The target is a DUF192 domain-containing protein from a Bacillota bacterium; DUF stands for "domain of unknown function". The binder is a nanobody, the small single-domain antibody fragment, and its residues are numbered sequentially along the chain.

Target sequence: MQILNATKGTCLGTEIRIADTFLLRLKGLLGAAELCRGEGLLLIPCSMVHGFGMRIAVEVLYLDQSNRVMKIHELVPGRCGPYVAGARWVLELPIGTVSHSCTELGDLLLSTRT

Starting binder sequence: QVQLQESGGGLVQAGGSLRLSCAASGSDISGYFVGWYRQAPGKQREFVAISKGGETYYAGSVKGRFTISRDNAKNTVYLQMNSLEPEDTAVYYCNVQVGIDSYWGQGTQVTVSA

This is the structural model for those sequences.
């Protein structure tokens, strides 16, 4: 799956995986040693994430029903991210993706089938 | 490196039509995200239309009036703008996403008079 920041005209990733079951969302990035540029994980539905069993930090985008960025958070191993009321989707990305894509609160994201 | 050159802007009366062109050089853009953005004076650049793989996405303010298209043989992207309104007055920019990299043209002015 590819995800574009439509507001900025930038790309967030080209190989985004989907976690759309309870077990997949719970697993998350468990045990992952790295998350390469262009990779990521989209959790659906989701309004909170955890870092337990993670080996790397990630950038987390919380998205509303209209696919707009509500919150940007850095999730470190062994911590929980915040619960975000109204968030429907969560996107986990490599550190540096937000700055490289110029992503800000309120930006509209688009996804496409590959 | 991709270079983008917009053309087709100008002055038009409200209710009129214009067709913008964006010629790409340096790389074949077929199969990539392409888009049109606009920036009115004193405002942030906003998304207008995006296309990939036969799918199209429009800002709500232009839906039904504007049409994005491509001619892959000419490596060119178009924006057909119908039923123009004074609120459509802006500099229009072409955008192409090649992988995770984003490329922009220099823009073409569109002015819609009442």
């Amino acid at each position: 799956m590819q995800i574009l920041n439509a507001t900025k005209g930038t790309c967030l990733g080209t190989e985004i995986r989907i976690a759309d079951t309870f077990l997949l969302r719970l697993k998350g990035l468990l045990g992952a040693a790295e998350l390469c540029r262009g990779e990521g994980l989209l959790l659906i539905p989701c309004s909170m994430v955890h870092g337990f069993g993670m080996r790397i930090a990630v950038e987390v985008l919380y998205l509303d029903q209209s696919n707009r960025v509500m919150k940007i958070h850095e999730l470190v191993p062994g911590r929980c991210g915040p619960y975000v009321a109204g968030a429907r989707w969560v996107l986990e990305l490599p550190i540096g993706t937000v700055s490289h894509s110029c992503t800000e609160l309120g930006d509209l994201l688009l996804s496409t089938r590959t | 490196q991709v270079q983008l050159q917009e053309s087709g802007g100008g002055l038009v009366q409200a209710g009129g039509s214009l067709r913008l062109s964006c010629a790409a050089s340096g790389s074949d853009i077929s199969g990539y995200f392409v888009g049109w953005y606009r920036q009115a004076p004193g405002k942030q650049r906003e998304f207008v239309a995006i296309s990939k793989g036969g799918e199209t996405y429009y800002a709500g303010s232009v839906k039904g009036r504007f049409t994005i298209s491509r001619d892959n043989a000419k490596n060119t992207v178009y924006l057909q703008m119908n039923s123009l309104e004074p609120e459509d007055t802006a500099v229009y920019y072409c955008n192409v996403q090649v992988g995770i990299d984003s490329y922009w043209g220099q823009g073409t002015q569109v002015t819609v008079s009442a």

The site on the target is a patch of strands edged by loops. The strands supply Gln2, Leu4, Gly9, Thr10, Cys11, Gly13, Leu108, Leu110 and Thr112; the loops add Ala6, Thr7, Lys8, Thr14, Arg37 and Gly38. So the binder meets greasy leucines, exposed backbone around Gly9, and positive charge at Arg37 and Lys8.

In the starting model, the binder's Phe33, Phe47, Ile50 and Tyr57 cover the greasy part. Its Tyr37, Asn95, Gln97 and Ser102 hydrogen-bond through their side chains to the backbone of the target's Gly9, and Tyr37 also to that of Ala6. Lys52 hydrogen-bonds to Gln2, Ile100 rests on Arg37, and Trp104 lies against Lys8 and Gly9.

Every structure and every verdict here is computed; none has been measured. Each candidate is compared with the best design so far and replaces it only if it is predicted to bind better.

## F33I with S102K

Problem: Phe33, in the binder's CDR1, packs on the target's Gln2, Leu4 and Thr112. Ser102, in CDR3, hydrogen-bonds to the backbone of Gly9. Two mutations arrive together, F33I and S102K. Claim: this variant and the best design so far are predicted to bind the target about equally. True or false?

Solution: False; the variant is predicted to bind far worse, and the best design so far stays. The model no longer places either new side chain reliably, so there are no new contacts to read. An aromatic ring and a small hydroxyl are both gone, and the pair cannot tell us which loss matters more.

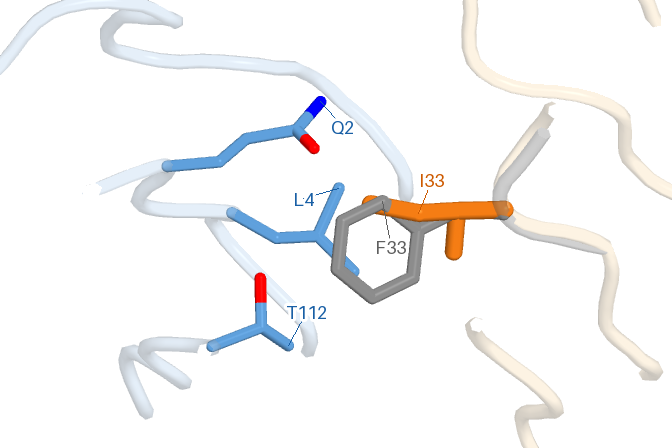
F33I laid onto the earlier design's pose: old side chain gray, new one orange, and the target's Gln2, Leu4 and Thr112 blue. Throughout, dashed lines are the polar contacts of just the one model drawn; the text goes by what most predictions agree on, which may be fewer bonds.

## S102D

Problem: Now Ser102 changes alone, to aspartate. The serine side chain holds the backbone of the target's Gly9. Tell me whether the S102D variant gains or loses predicted affinity for the target.

Solution: It loses affinity, by a large margin in the prediction, and the best design so far is kept. The model finds no dependable placement for Asp102, so the serine's hydrogen bond has no visible replacement. A likely reason is that this spot suits a small, neutral side chain better than a charged one.

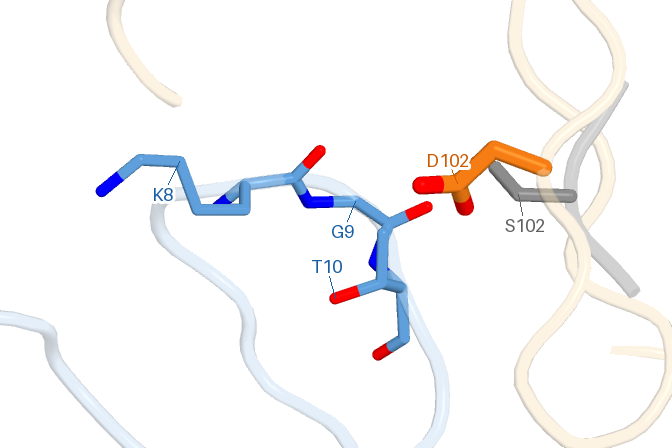
S102D laid onto the earlier design's pose, with the target's Lys8, Gly9 and Thr10.

## Y57M with D101G

Problem: Tyr57, in CDR2, packs on the target's Leu110. Asp101, in CDR3, makes only slight contact with Arg37. The mutations are Y57M and D101G. Does this pair reduce the binder's predicted affinity for the target?

Solution: No, affinity is predicted to hold steady, and the best design so far does not change. Met57 packs on both Leu108 and Leu110, while Gly101 touches nothing consistently. Elsewhere, the binder's Asn95 now packs on Gly9, but Phe47 lets go of Leu108. Perhaps one greasy contact on Leu108 simply stands in for another.

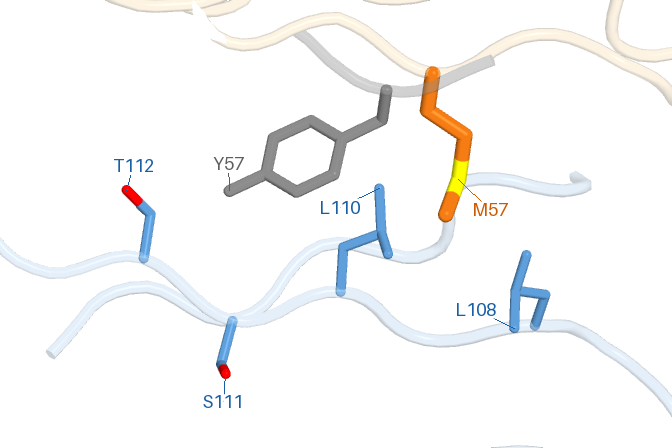
Y57M beside the target's Leu108, Leu110, Ser111 and Thr112.

## G99H with S102Y

Problem: Gly99, in CDR3, lightly touches the target's Gln2, Cys11 and Thr14, and Ser102 still bonds to the backbone of Gly9. The mutations are G99H and S102Y. Claim: the variant and the best design so far are predicted to bind about equally. True or false?

Solution: False; the variant is predicted to bind much worse, so it is set aside. Neither His99 nor Tyr102 settles into a trustworthy position. Two small residues become two large rings, and crowding is a plausible cause, though the pair does not show which ring does the harm.

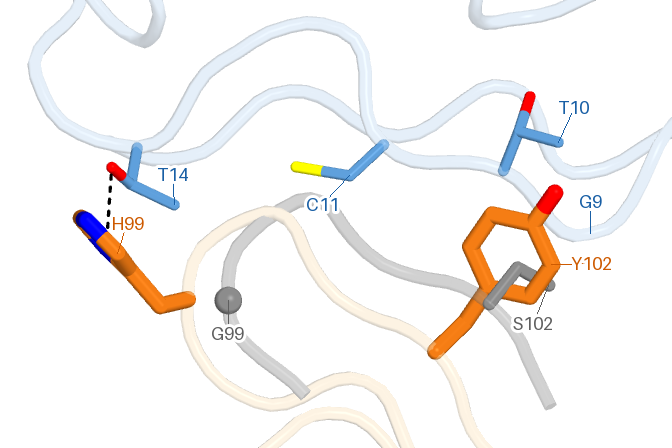
G99H and S102Y near the target's Gly9, Thr10, Cys11 and Thr14.

## I100S

Problem: Ile100, in CDR3, packs on the target's Arg37. The mutation I100S swaps a greasy side chain for a small polar one. Tell me whether the variant gains or loses predicted affinity.

Solution: Neither; predicted affinity is about unchanged, and the best design so far stays in place. Ser100 leaves Arg37 and only grazes Cys11 and Thr14. The binder's Tyr37 also loses its hydrogen bond to Gly9, and Lys52 its bond to Gln2. The packing on Arg37 probably contributes little.

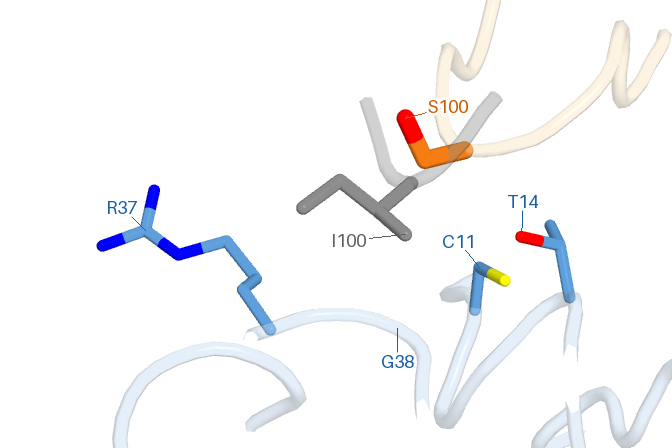
I100S near the target's Cys11, Thr14, Arg37 and Gly38.

## I100R

Problem: The same Ile100 now becomes arginine, long and positively charged, in front of the target's own Arg37. Does I100R reduce the binder's predicted affinity?

Solution: No, affinity is predicted to stay level, and the best design so far remains. Arg100 packs on Cys11, Thr14 and Arg37. Phe33 adds Leu110, and the backbone of Gly99 bonds to Gln2, while Phe47 loses Leu108 and Lys52 loses Gln2. The longer reach may be offset by the like charges sitting close together.

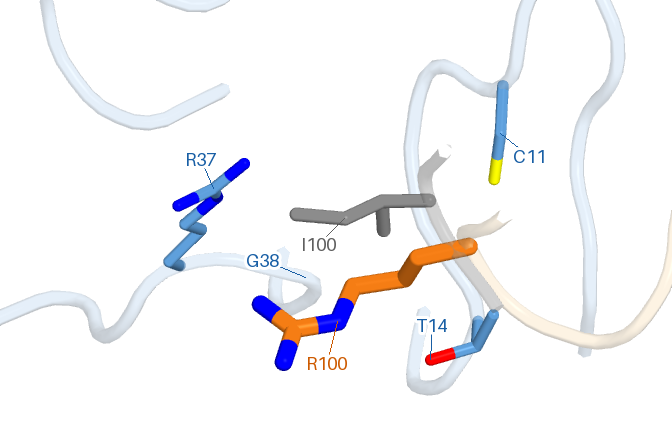
I100R near the target's Cys11, Thr14, Arg37 and Gly38.

## Q97I

Problem: Gln97, in the middle of CDR3, packs on the target's Leu4 and Thr10, and its side chain bonds to the backbone of Gly9. The mutation Q97I gives up that polar group for a greasy one. Claim: the variant and the best design so far are predicted to bind about equally. True or false?

Solution: False; the variant is predicted to bind better, and it becomes the best design so far. Ile97 keeps Leu4 and Thr10 and packs on Gly9 in place of the hydrogen bond. Asn95 packs on Gly9 too, while Lys52 loses its bond to Gln2. A greasy side chain probably suits the ground beside Leu4 better than a polar one.

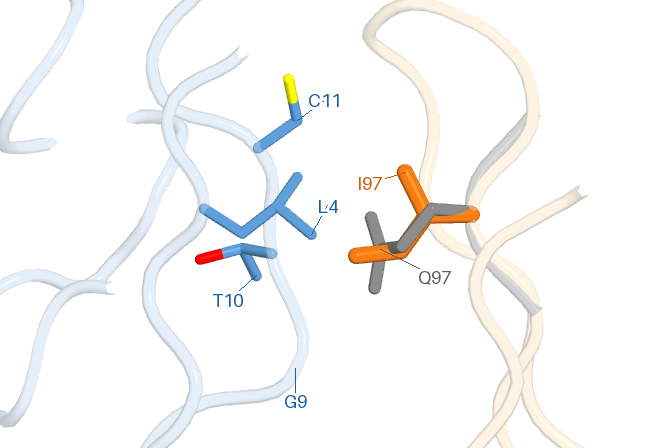
Q97I against the target's Leu4, Gly9, Thr10 and Cys11.

## D101R

Problem: In the new best design, the binder's Asp101 forms a salt bridge with the target's Arg37. The mutation D101R reverses the charge. Tell me whether the variant gains or loses predicted affinity.

Solution: Neither; the prediction is about the same, and the best design so far is retained. Arg101 has no lasting contact with the target, so the salt bridge is gone. It seems to have been worth little, perhaps because such a bridge at a surface competes with water.

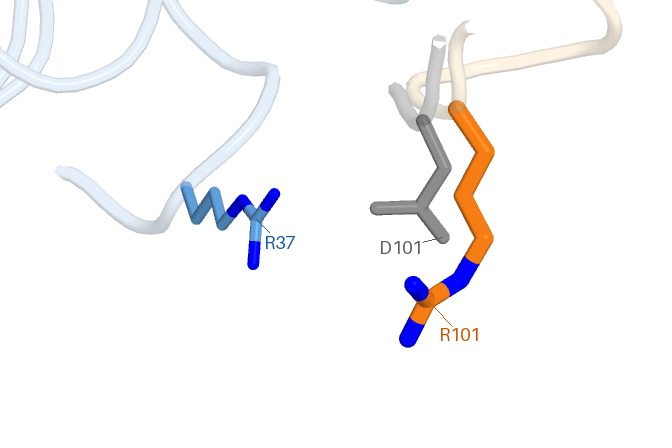
D101R near the target's Arg37.

## N95Q

Problem: Asn95, at the start of CDR3, packs on the target's Gly9 and hydrogen-bonds to its backbone. N95Q keeps the same chemical group on a longer side chain. Does it reduce the binder's predicted affinity?

Solution: Yes, affinity is predicted to decrease, so the best design so far stands. Yet Gln95 makes the same kinds of contact with Gly9 as before; the listed loss is Ile97's packing on that glycine. The extra length may disturb its neighbor, but the contacts explain the drop only in part.

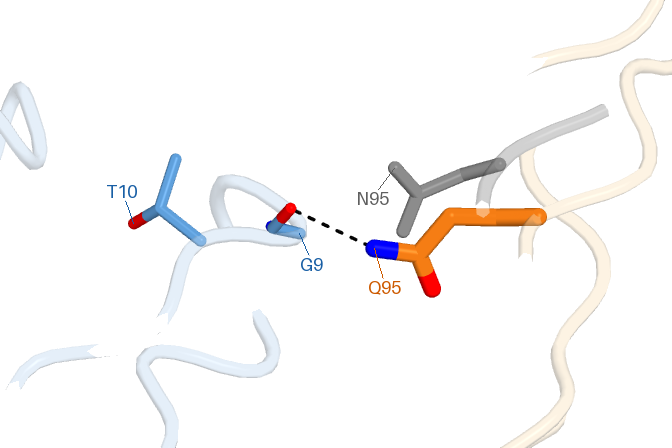
N95Q beside the target's Gly9 and Thr10.

## I100V

Problem: Back to Ile100, which now packs on the target's Cys11 and Arg37. The mutation I100V trims it slightly. Claim: the variant and the best design so far are predicted to bind about equally. True or false?

Solution: True, about equally, and the best design so far carries on. Val100 keeps Arg37 and loses Cys11. The side chain is still greasy, only smaller, and the lost contact seems to matter little.

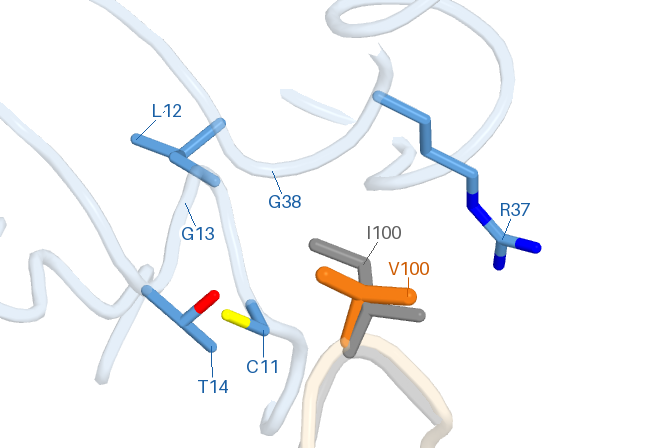
I100V near the target's Cys11, Leu12, Gly13, Thr14, Arg37 and Gly38.

## I100W

Problem: The opposite change at the same place is I100W, which puts a large aromatic ring where isoleucine touches Cys11 and Arg37. Tell me whether the variant gains or loses predicted affinity.

Solution: Neither; predicted affinity is about the same, and the best design so far is not replaced. Trp100 spreads over Cys11, Leu12, Arg37, Gly38 and His100 of the target, and hydrogen-bonds to His100 through both its side chain and its backbone. More contact brings no predicted gain, which suggests that this edge of the site is not where affinity is decided.

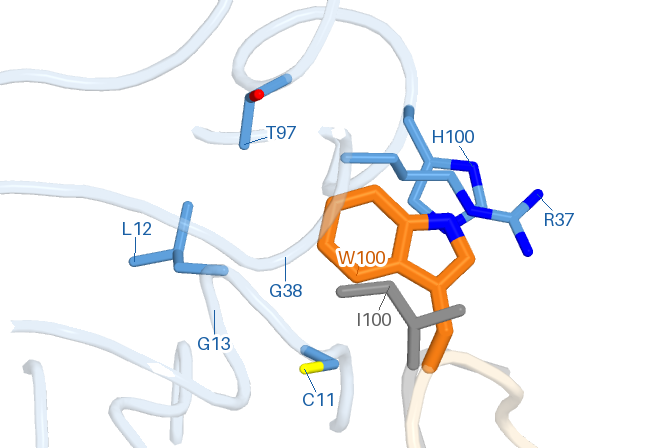
I100W among the target's Cys11, Leu12, Gly13, Arg37, Gly38, Thr97 and His100.

## K52L with Y57I

Problem: In CDR2, Lys52 now only brushes the target's Gln2 and Thr112, while Tyr57 packs on Leu110. Two mutations come together, K52L and Y57I. Does the pair reduce the binder's predicted affinity?

Solution: No, affinity is predicted to increase, and this variant becomes the best design so far. Leu52 packs on Leu110, Ile57 covers Leu108 and Leu110, and Phe33 gains Ala6. Greasy side chains facing greasy leucines are the likely reason, but the credit belongs to the pair, not to either mutation alone.

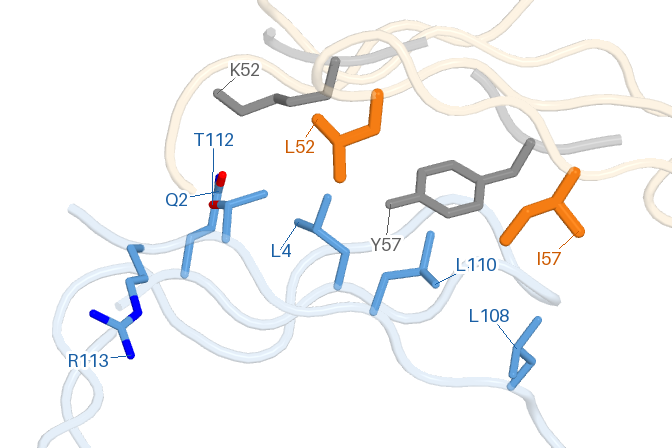
K52L and Y57I near the target's Gln2, Leu4, Leu108, Leu110, Thr112 and Arg113.

## I50A

Problem: Ile50, in CDR2, makes only passing contact with the target's Ala6 and Leu110. The mutation I50A cuts it down to a single methyl group. Claim: the variant and the best design so far are predicted to bind about equally. True or false?

Solution: False; the variant is predicted to bind better, and it is the one carried forward. Ala50 has no steady contact with the target at all, so the contacts do not explain the gain. At least the isoleucine's bulk does not seem to be needed.

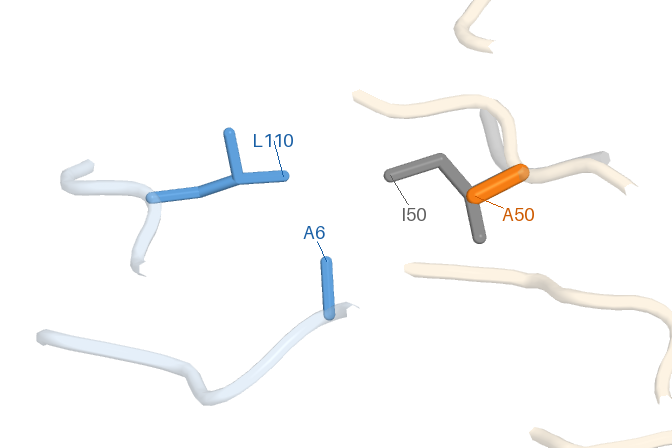
I50A near the target's Ala6 and Leu110.

## S102K

Problem: Lysine at 102 has appeared before, beside F33I. Here S102K comes alone, replacing the serine that bonds to the backbone of the target's Gly9. Tell me whether the variant gains or loses predicted affinity.

Solution: It loses affinity in the prediction, and the best design so far holds. Lys102 only skims Gly9, Thr10 and His100, without the hydrogen bond. Trp104 also stops packing on Gly9, though Leu52 picks up Thr112. A long, charged side chain appears to be a poor substitute for a small hydroxyl here.

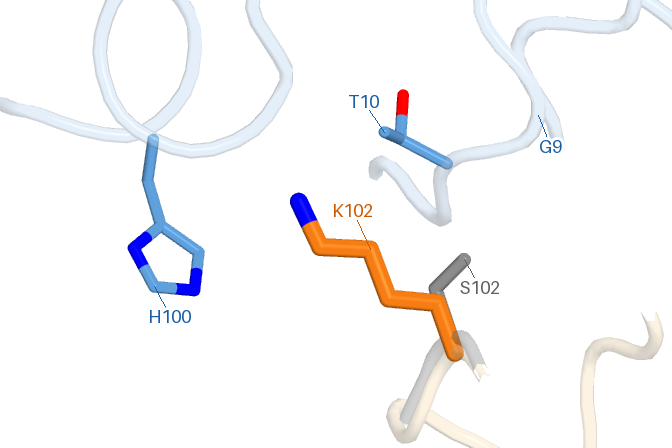
S102K near the target's Gly9, Thr10 and His100.

## L52V

Problem: Leu52 packs on the target's Leu110. The mutation L52V keeps the side chain greasy but makes it shorter. Does it reduce the binder's predicted affinity?

Solution: No, affinity is predicted to remain steady, and the best design so far is unchanged. Val52 packs on Thr112 instead of Leu110, and Ile57 loses Leu108. Either greasy side chain seems acceptable here.

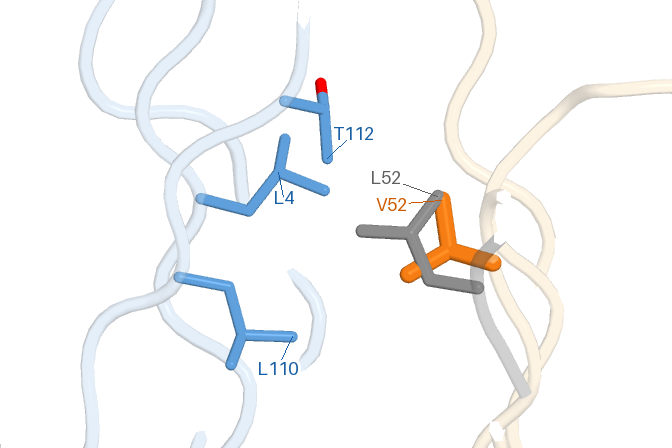
L52V near the target's Leu4, Leu110 and Thr112.

## F33W

Problem: Phe33 now packs on the target's Leu4, Ala6 and Leu110. The mutation F33W keeps an aromatic ring but enlarges it. Claim: the variant and the best design so far are predicted to bind about equally. True or false?

Solution: False; the variant is predicted to bind worse, and the best design so far stays. Trp33 touches the same three residues, but Phe47 loses Thr7 and Ile57 loses Leu108, while Leu52 gains Thr112. The larger ring may push its neighbors out of place.

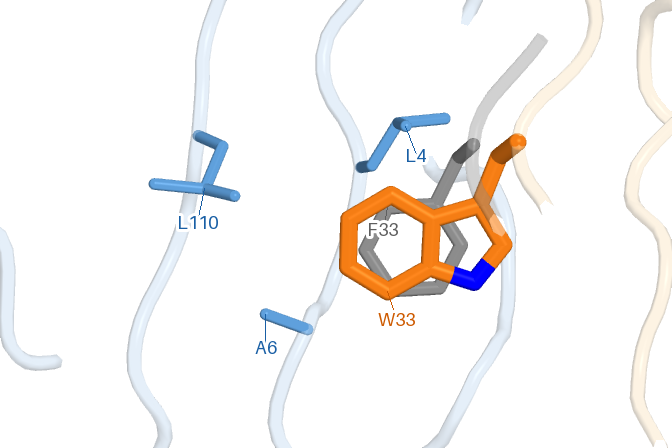
F33W against the target's Leu4, Ala6 and Leu110.

## G99A

Problem: Gly99 hydrogen-bonds to the target's Gln2 through its own backbone. The mutation G99A adds one methyl group. Tell me whether the variant gains or loses predicted affinity.

Solution: Neither; predicted affinity is about unchanged, and the best design so far is kept. Ala99 makes the same bond to Gln2. That fits the chemistry, since the bond comes from the backbone and not from the side chain.

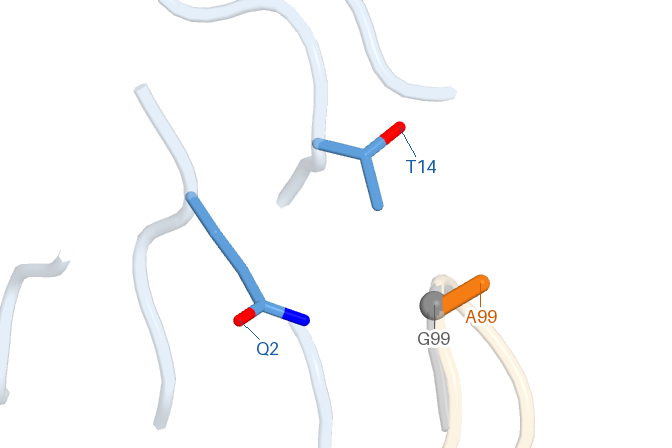
G99A near the target's Gln2 and Thr14.

## I97G with S102N

Problem: Ile97 packs on the target's Leu4, Gly9 and Thr10; Ser102 bonds to the backbone of Gly9. The mutations are I97G and S102N. Does the pair reduce the binder's predicted affinity?

Solution: Yes, affinity is predicted to fall sharply, and the best design so far is untouched. Gly97 has no steady contact. Asn102 bonds to the backbone of Gly9 and Cys11 and packs on Gly9 and Thr10; Phe47 gains Ala6 and Leu52 gains Thr112, but Gly99 loses its bond to Gln2. The missing greasy side chain at 97 is a likely cause, though the mutations were not separated.

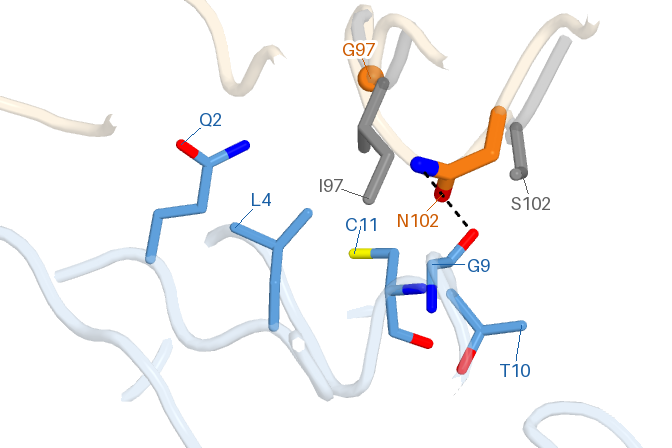
I97G and S102N near the target's Gln2, Leu4, Gly9, Thr10 and Cys11.

## The overall best design

The overall best is the I50A variant, which also carries Q97I, K52L and Y57I. It is predicted to bind far better than the starting design.

Final binder sequence: QVQLQESGGGLVQAGGSLRLSCAASGSDISGYFVGWYRQAPGKQREFVAASLGGETIYAGSVKGRFTISRDNAKNTVYLQMNSLEPEDTAVYYCNVIVGIDSYWGQGTQVTVSA

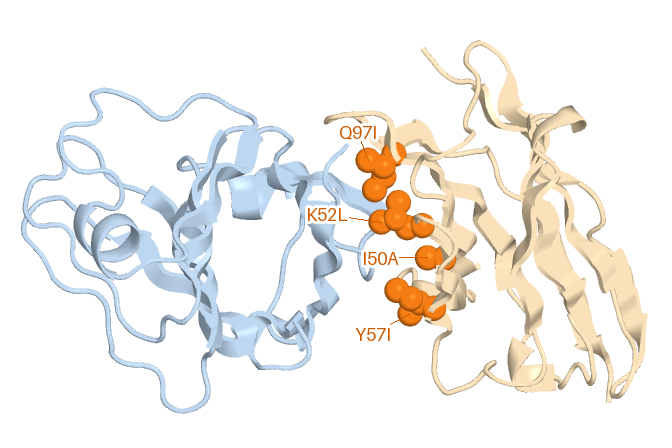
The whole final complex, with the target pale blue, the binder pale orange, and the side chains that differ from the start shown as orange spheres.

## What this target wants from a binder

The predictions favor a greasy surface over the target's Leu4, Leu108 and Leu110. At 33 they favor phenylalanine: tryptophan does worse, and isoleucine was seen only in a failing pair. At 97 isoleucine improves on glutamine, and glycine appears only in a pair that fails badly. At 52 and 57, leucine and isoleucine help as a pair, with valine at 52 about as good. At 50, small alanine is preferred, for reasons the contacts do not show.

Around the target's Gly9, the predictions favor compact polar side chains that hold its backbone. Asparagine at 95 does better than the longer glutamine. Serine at 102 is the one to keep: aspartate and lysine each do worse alone, while tyrosine and asparagine were seen only in losing pairs. Tyr37 and Trp104 support the same area but were never changed.

Near Arg37 the binder has more freedom. Serine, arginine, valine and tryptophan at 100 all come out about level with isoleucine, and losing the salt bridge from 101 costs little. At 99, alanine is tolerated, while histidine was tried only alongside S102Y. What the predictions advise against is charge or bulk at 102, a larger ring at 33, and trusting that more contacts at the edge will mean tighter binding.